Student: The target is an M15 family metallopeptidase from Bacteroidota: MDKPNQTKIQLLHPDLRELAISTFSQAEAKLTGRAKPRVTATLRTFKEQQDLYNLGRTVVNPDGRSNSKPMGNIVTNAKAGQSIHNYGLALDFVLIIDGKDTSWNMVKDYDQDGLSDWMEVVNIFKANGW

The starting design is a 78-residue minibinder: MSPSISPLEPSSSSSSSPYRASFSREDGRLILKVTFPDPDEIREAELDLDDSLSRDVAKAIGRFYGASESEISLIEEV

Backbone model:
């Protein structure tokens, strides 16, 4: 398991860290094709969550580029404290394709085993108590 | 559709979390209060209990953060 994944896992609730390492390692081993899992998020603070909630709602022109779209897109419906991420109890991942492209395509089956690579990772996590 | 994965039951840890949570109901809303030990902060949030997944999430937070079973039972009140 490489360093970026370990860094994110260490932000989880202390009781989840060893389980997350074991489970993610199993997922890495299961995916033998072009797709590999990458942890993208674990802990999100209350402030970070509130800032995300405000995007597309109260943050006008967040890029400063256009007056014809006064607000950006809504990215979450959860306010601070309403996401399980705010408690270090969630793990987000994406798939990295051929070591360079990100994907969250839930239906693509890169290893041709009848399940999407995404669902293979999800199933491994569920089998480990997630 | 962002894929978030989380456990709904803690592993059988004998040590309580250094974080603590309590629940209360206010005007039919469930309020979660969490004490974070470093820094020593108290945070409050209103939780959505409109579906069974949201209720399961609230229970998980309570269990990982050491809420009492009587407080966790507030989640199931209609």
């Amino acid at each position: 398991m490489d360093k970026p994944n370990q860094t994110k896992i260490q932000l989880l609730h202390p009781d989840l860290r060893e389980l997350a390492i074991s489970t993610f390692s199993q997922a890495e081993a299961k995916l033998t094709g072009r797709a590999k899992p990458r942890v993208t998020a674990t802990l999100r603070t209350f402030k970070e969550q509130q800032d995300l909630y405000n995007l597309g709602r109260t943050v006008v022109n967040p890029d400063g580029r256009s007056n014809s779209k006064p607000m950006g897109n809504i990215v979450t419906n959860a306010k601070a404290g309403q996401s399980i991420h705010n408690y270090g109890l969630a793990l987000d991942f994406v798939l990295i394709i051929d070591g360079k492209d990100t994907s969250w395509n839930m239906v693509k089956d890169y290893d041709q085993d009848g399940l999407s690579d995404w669902m293979e990772v999800v199933n491994i996590f569920k089998a480990n108590g997630w | 559709m962002s894929p978030s994965i989380s456990p709904l039951e803690p592993s059988s840890s004998s040590s309580s979390s250094p974080y603590r949570a309590s629940f209360s109901r206010e005007d039919g809303r469930l309020i979660l209060k969490v004490t974070f030990p470093d820094p020593d902060e108290i945070r409050e949030a209103e939780l959505d209990l409109d579906d069974s997944l949201s209720r399961d999430v609230a229970k998980a937070i309570g269990r990982f953060y050491g809420a009492s079973e009587s407080e966790i039972s507030l989640i199931e009140e209609v």

Tutor: All structures and effects on binding here are computed estimates, untested by experiment.

Student: Is the S4P, I61R, F64I variant predicted to be the better binder?

Tutor: No, predicted far worse, with no reliable pose. In the starting design, loop residue S4 hydrogen-bonds to target H85 and D92, while helix residues I61 and F64 lie against target Y87 and H13, L16 and L89, respectively. Proline removes a hydroxyl, arginine adds charge, and isoleucine removes a ring. Any could contribute.

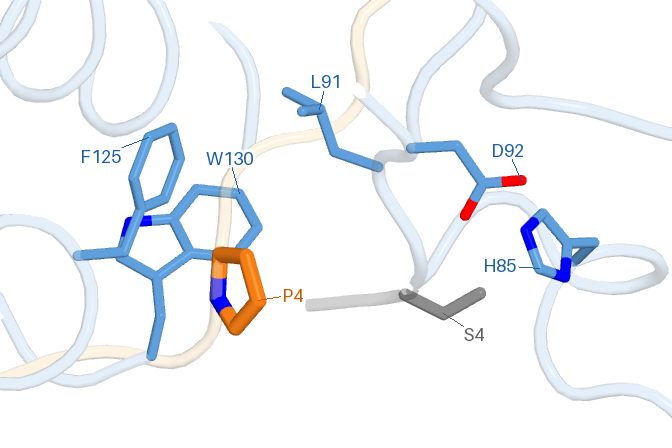
S4P overlaid on the earlier pose near target H85 and D92, with the old side chain gray, the new orange and target residues blue. Throughout, dashed lines are the polar contacts of just the one model drawn; the text goes by what most predictions agree on, which may be fewer bonds.

Student: Choose one label for Y19K with L32K: beneficial, detrimental or neutral.

Tutor: Detrimental in the prediction, and the pose is uncertain. The binder's loop residue Y19 grazed target P14, and its strand residue L32 rested on target Y87. Charged lysines probably suit these ring surfaces poorly.

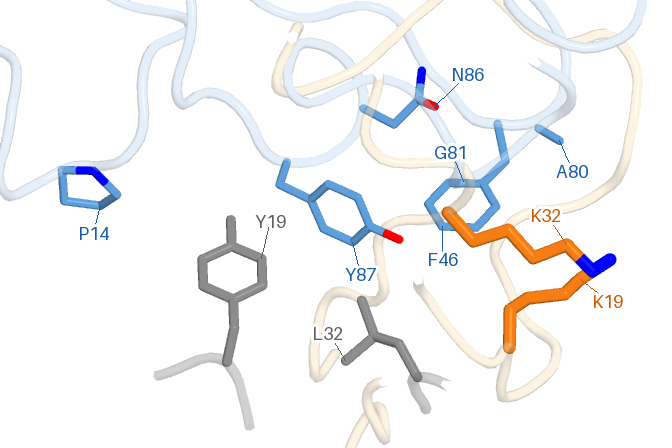
Y19K and L32K overlaid on the earlier pose near target P14 and Y87.

Student: Is the binder worse than the current lead after I5Y, P7M, V34M and A45W?

Tutor: Yes, it is predicted to bind far worse, without a dependable pose. In the binder's N-terminal loop, I5 nestled among target F93, V122, F125 and W130, and P7 met L16 and W130. On its strands, V34 touched target Y87 and A45 touched G81. Every replacement is larger, so crowding is plausible.

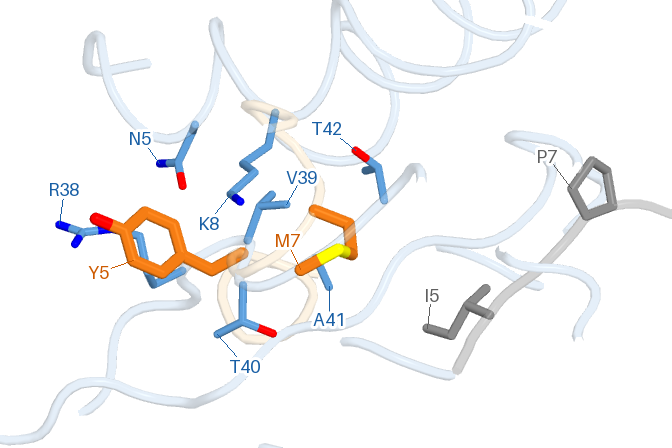
I5Y and P7M overlaid on the earlier pose, with target R38, V39 and T40.

Student: What's the binding verdict on M1P, A45F, E46Y and Y65L?

Tutor: Unfavorable: much weaker predicted binding, and no trustworthy pose. Binder M1 had no steady contact, but strand residue E46 made a backbone hydrogen bond with target Q82, and helix residue Y65 hydrogen-bonded to target Y87's backbone. Leucine lacks Y65's hydroxyl, and two new rings may crowd the strand near target G81.

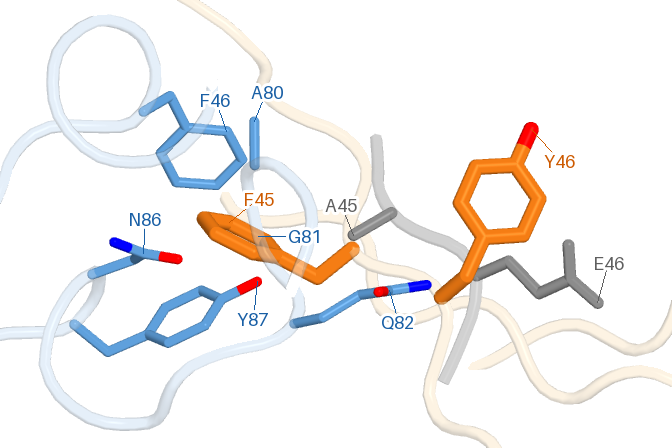
A45F and E46Y overlaid on the earlier pose near target G81 and Q82.

Student: Is binding better after E9R and P39R, or not?

Tutor: Better, yes, by prediction, so this becomes the current lead. Neither loop position had a steady contact, and only R39 now brushes the target, at L43. Elsewhere, binder Y19 settles onto target H13 and P14, and I61 reaches target L89. The benefit may be indirect, since the arginines' own contacts explain little.

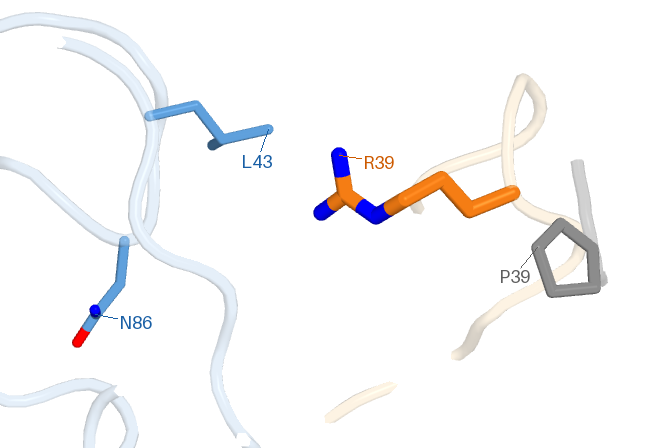
P39R near target L43 and N86.

Student: Are Y19S, E46Y and L47H likely to harm binding?

Tutor: Yes, likely very harmful, and the model finds no convincing pose. Serine removes the binder ring that covered target H13 and P14. The other mutations put rings on the strand beside target Q82 and G81, which L47 only skimmed. Lost packing and crowding are both possible.

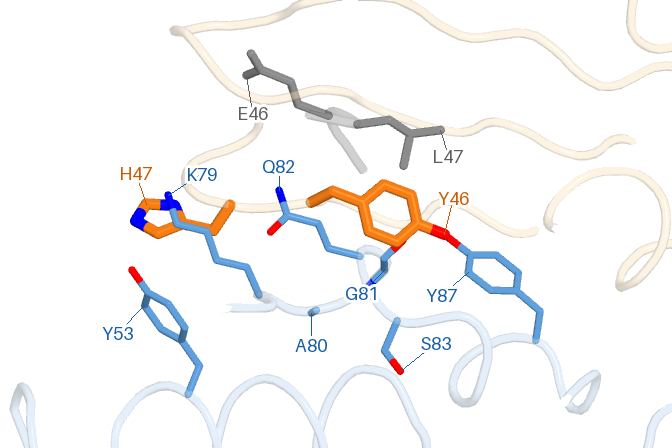
E46Y and L47H overlaid on the earlier pose near target G81 and Q82.

Student: Is the P3F, F36Q, R43Q variant predicted to be the better binder?

Tutor: Yes, predicted better, and all three carry forward. Binder P3 lay on target M106 and W118; F3 instead contacts F93 and V122 and forms a backbone hydrogen bond with F93. Unlike proline, it has a backbone NH to donate. Loop residue 36 trades packing on target F46 for a hydrogen bond to N86's backbone, while strand residue 43 stays on F46, joined by V34. These gains seem to outweigh losing S4's bond to target H85 and I5's contact with F93.

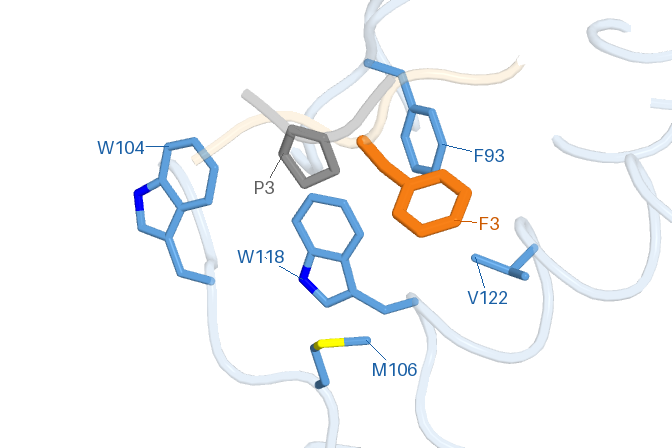
P3F among target F93, M106, W118 and V122.

Student: Which label fits M1F with F64A: beneficial, detrimental or neutral?

Tutor: Detrimental, as modeled. Binder M1 touched target W104, whereas F1 bonds to F93's backbone and packs against F93, M106, W118 and V122. But A64 keeps only target H13 and L89, losing D15 and L16. The missing helix ring may cost more than the terminal ring supplies.

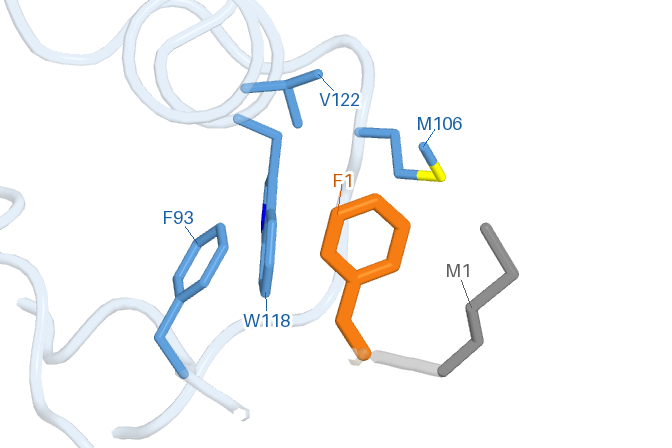
M1F near target F93, W118 and V122, with the old binder overlaid on the new pose.

Student: Do I5V, R39Y and E46M make it a worse binder than the current lead?

Tutor: Yes, far worse in the prediction. Yet binder V5 keeps its backbone bond to target L91 and its packing on F125 and W130, and M46 keeps the bond to Q82. Position 39 merely shifts from brushing target T45 to L43. Elsewhere, binder V34 leaves target F46, and L53 leaves Q82 and S83. The contacts hardly explain so large a drop.

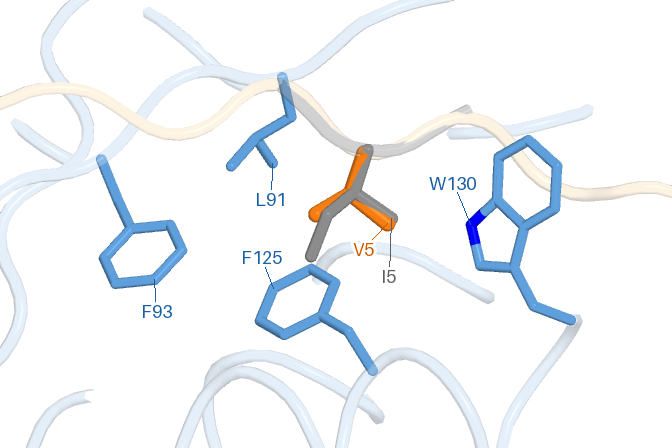
I5V beside target L91, F125 and W130.

Student: What's the verdict on S11G, Y19N, E44P and I61V?

Tutor: Unfavorable: much weaker binding is expected. Binder N19 only grazes target H13 and P14, and the shorter V61 keeps Y87 but loses L89. Loop position 11 remains without steady contact, while P44 loses a faint touch on target F46 and may distort its strand. Thinner packing is a reasonable suspect.

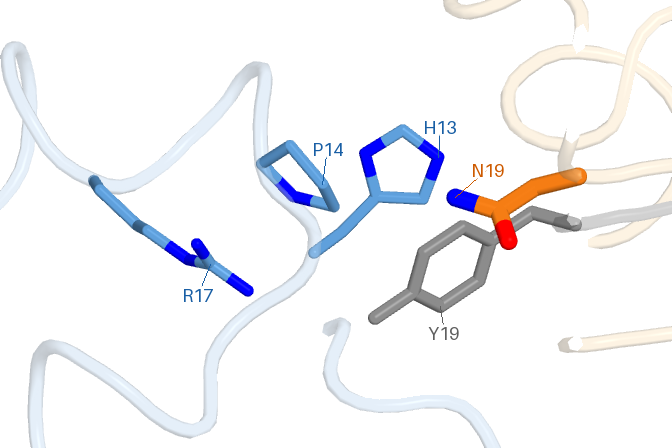
Y19N near target H13 and P14.

Student: Is binding better after S6W and Q43M, or not?

Tutor: Not better; predicted about unchanged, so the current lead stays. Binder position 6 exchanges a hydrogen bond to target L89's backbone for packing on I84 and A90, and M43 contacts F46 as glutamine did. Binder S14 gains a bond to target D15, while V34 loses F46. The trades may cancel.

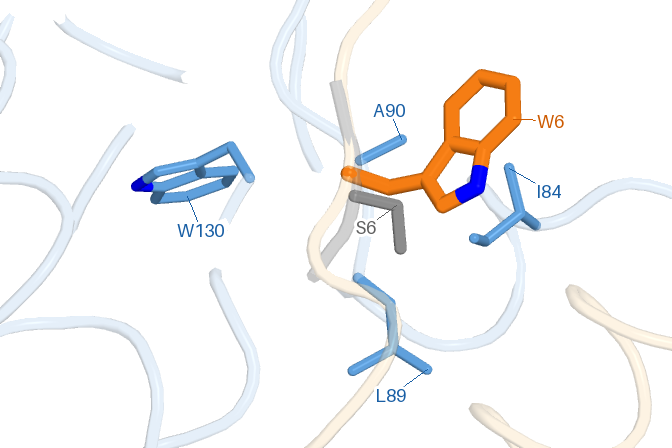
S6W near target I84, L89 and A90.

Student: Are S6N, K59R and A60L likely to be harmful?

Tutor: No, likely beneficial, and this becomes the current lead. On the binder's helix, A60 scarcely reached target L89, whereas the longer L60 packs on I84, a good hydrophobic match. R59, like the lysine, has no steady partner. N6 gives up serine's bond to target L89, but binder I5 gains packing on L91, and L8 a backbone bond with G129. Some helix contacts are lost, and no single mutation can take the credit.

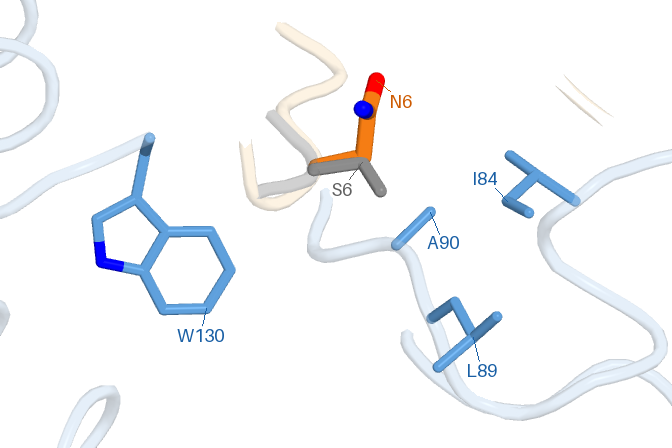
S6N near target L89, A90 and W130.

Student: Is the P7N, S14R, Y65F variant predicted to bind better?

Tutor: No, predicted worse. Binder N7 abandons proline's packing on target L16 and W130. F65 still touches target H13 and Y87 but lacks the hydroxyl for bonding to Y87's backbone. Loop position 14 has no steady contact either way. Binder F3 and I5 also lose their backbone bonds, suggesting a loosened N-terminal segment.

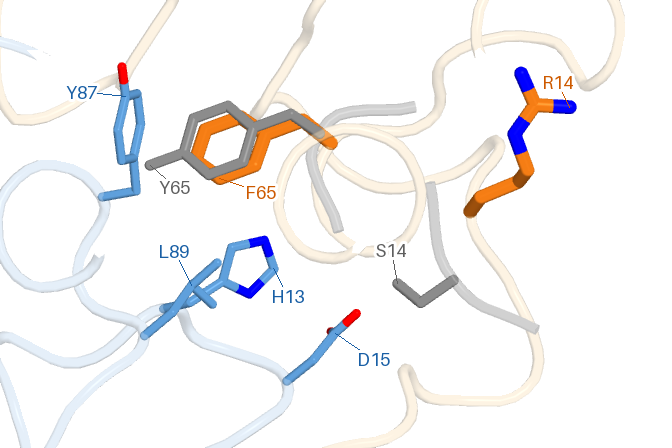
Y65F and S14R with target H13, D15 and Y87.

Student: Beneficial, detrimental or neutral for Y19H with F64Y?

Tutor: Detrimental, by prediction. Binder H19 loses its hold on target H13 and P14, while Y64 retains all of phenylalanine's contacts. That points toward position 19, although the added hydroxyl near target L16 and L89 could carry its own cost.

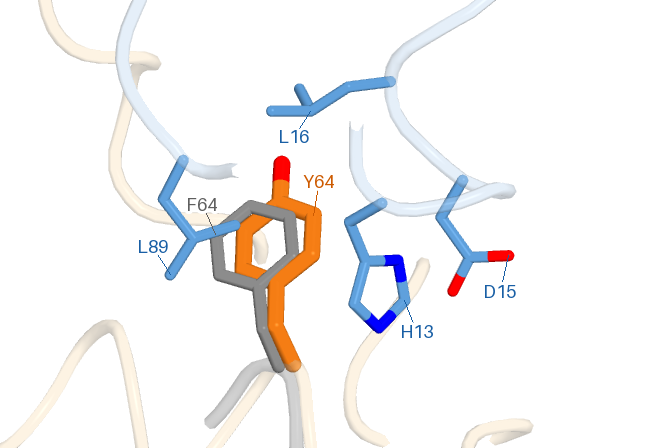
F64Y among target H13, D15, L16 and L89.

Student: Is the binder worse than the current lead after M1Q, I5R and S15T?

Tutor: Yes, modeled as far worse, and the pose shifts. Binder I5 had paired with target L91's backbone and packed on L91, F125 and W130; R5 keeps none of this. Neither Q1 nor loop residue T15 makes steady contact, and binder F3 and S4 lose their bonds to target F93 and D92. That greasy patch probably cannot accommodate a charge.

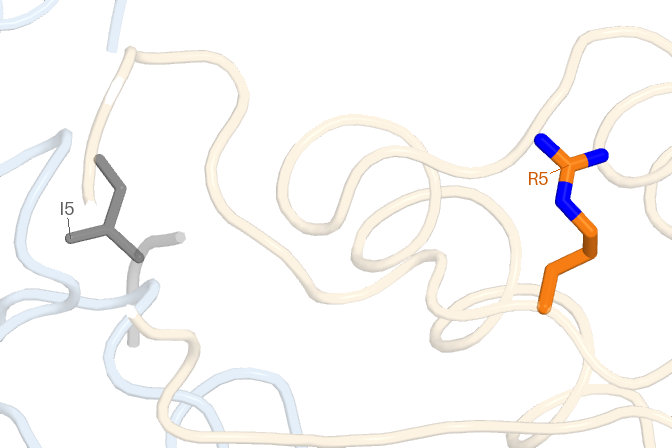
I5R with the old binder overlaid on the new pose and no target residue close enough to draw.

Student: What's the binding verdict on S2L, S14E and E46K?

Tutor: Unfavorable: far weaker predicted binding. Binder S2 barely met target F93 and V94, whereas L2 lies against D92, a poor polarity match. E14 has no steady partner. K46 reverses a charge and loses the backbone bond to target Q82. A side chain can affect such a bond indirectly, perhaps by repositioning the strand.

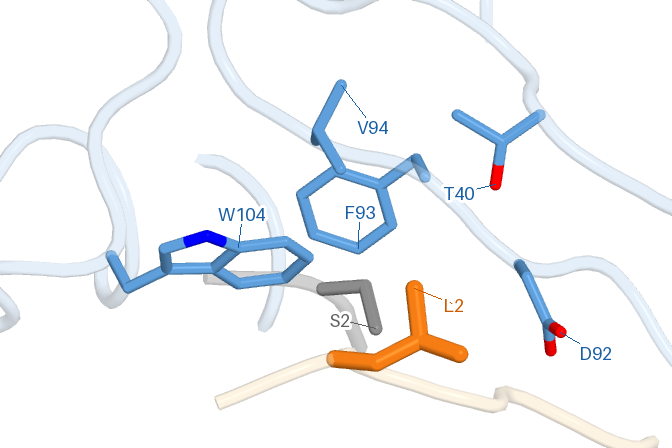
S2L near target D92, F93 and V94.

Student: Is binding better after F3I, I5P, D38P and V57I, or not?

Tutor: Better, yes, in the model, and all four are kept. The pose shifts as the binder's N-terminal segment slides by two residues. I3 inherits I5's backbone bond to target L91 and its packing on L91, F125 and W130. P5 replaces P7 on target L16 and W130, and M1 takes F3's place at F93 and V122. The same target sites thus receive similar chemistry from new positions. Helix residue 57 stays on target I84, and loop residue 38 still has no steady contact.

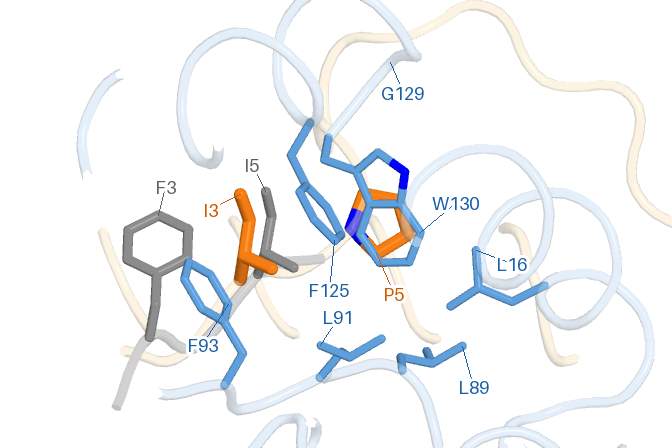
F3I and I5P near target L16, L91, F125 and W130, with the old binder overlaid on the new pose.

Student: Are L32V and A45L likely to harm binding?

Tutor: Yes, likely harmful. Binder V32 loses leucine's light touch on target Y87. L45 adds target F46 to its G81 contact, but neighboring E46 loses its backbone bond to Q82. Extra bulk may push the strand away, consistent with the poor variants carrying tryptophan or phenylalanine there.

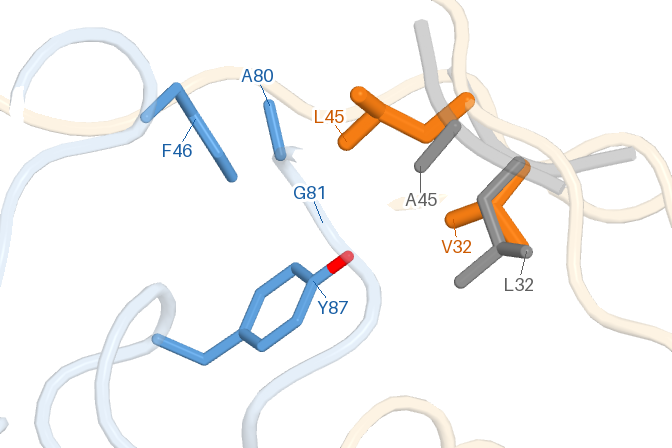
A45L and L32V near target F46, G81 and Y87.

Student: Which design is best overall?

Tutor: The one combining E9R, P39R, F36Q, R43Q, S6N, K59R, A60L, I5P, D38P and V57I, with position 3 changed through phenylalanine to isoleucine. It is predicted to bind far better than the start, with a confidently modeled interface: MSISPNPLRPSSSSSSSPYRASFSREDGRLILKVTQPPRDEIQEAELDLDDSLSRDIARLIGRFYGASESEISLIEEV

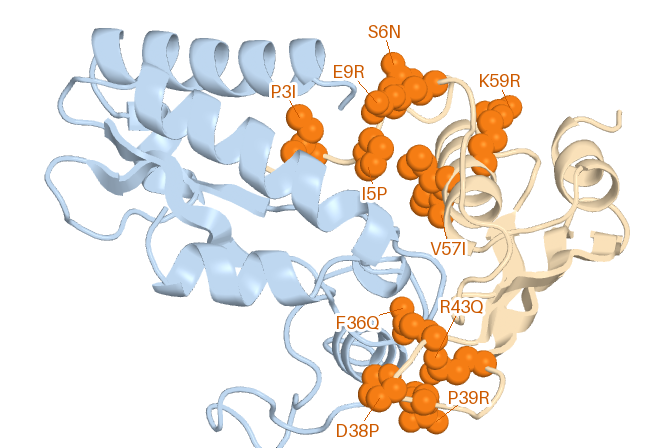
The final complex, with the target pale blue, the binder pale orange and side chains that differ from the start as orange spheres.

Student: What does this target want from a binder?

Tutor: The predictions favor an extended segment pairing with the backbone of target F93, L91 and G129. Hydrophobic binder residues M1, I3 and P5 cover the surface running from target W118 and V122 through F125 and W130 to L16, while polar S2 hydrogen-bonds to D92.

They also favor aromatic binder residues Y19, F64 and Y65 around target H13, with Y65's hydroxyl available for Y87's backbone. Aliphatic I57 and L60 suit target I84, as V34 and I61 suit Y87. Binder Q36 bonds to target N86, Q43 rests on F46, and small A45 sits beside E46's backbone bond to Q82.

They argue against charge in the hydrophobic patch, bulk at binder position 45, replacing Y19 or E46, and shrinking F64. These lessons are inferences, since every variant combines mutations.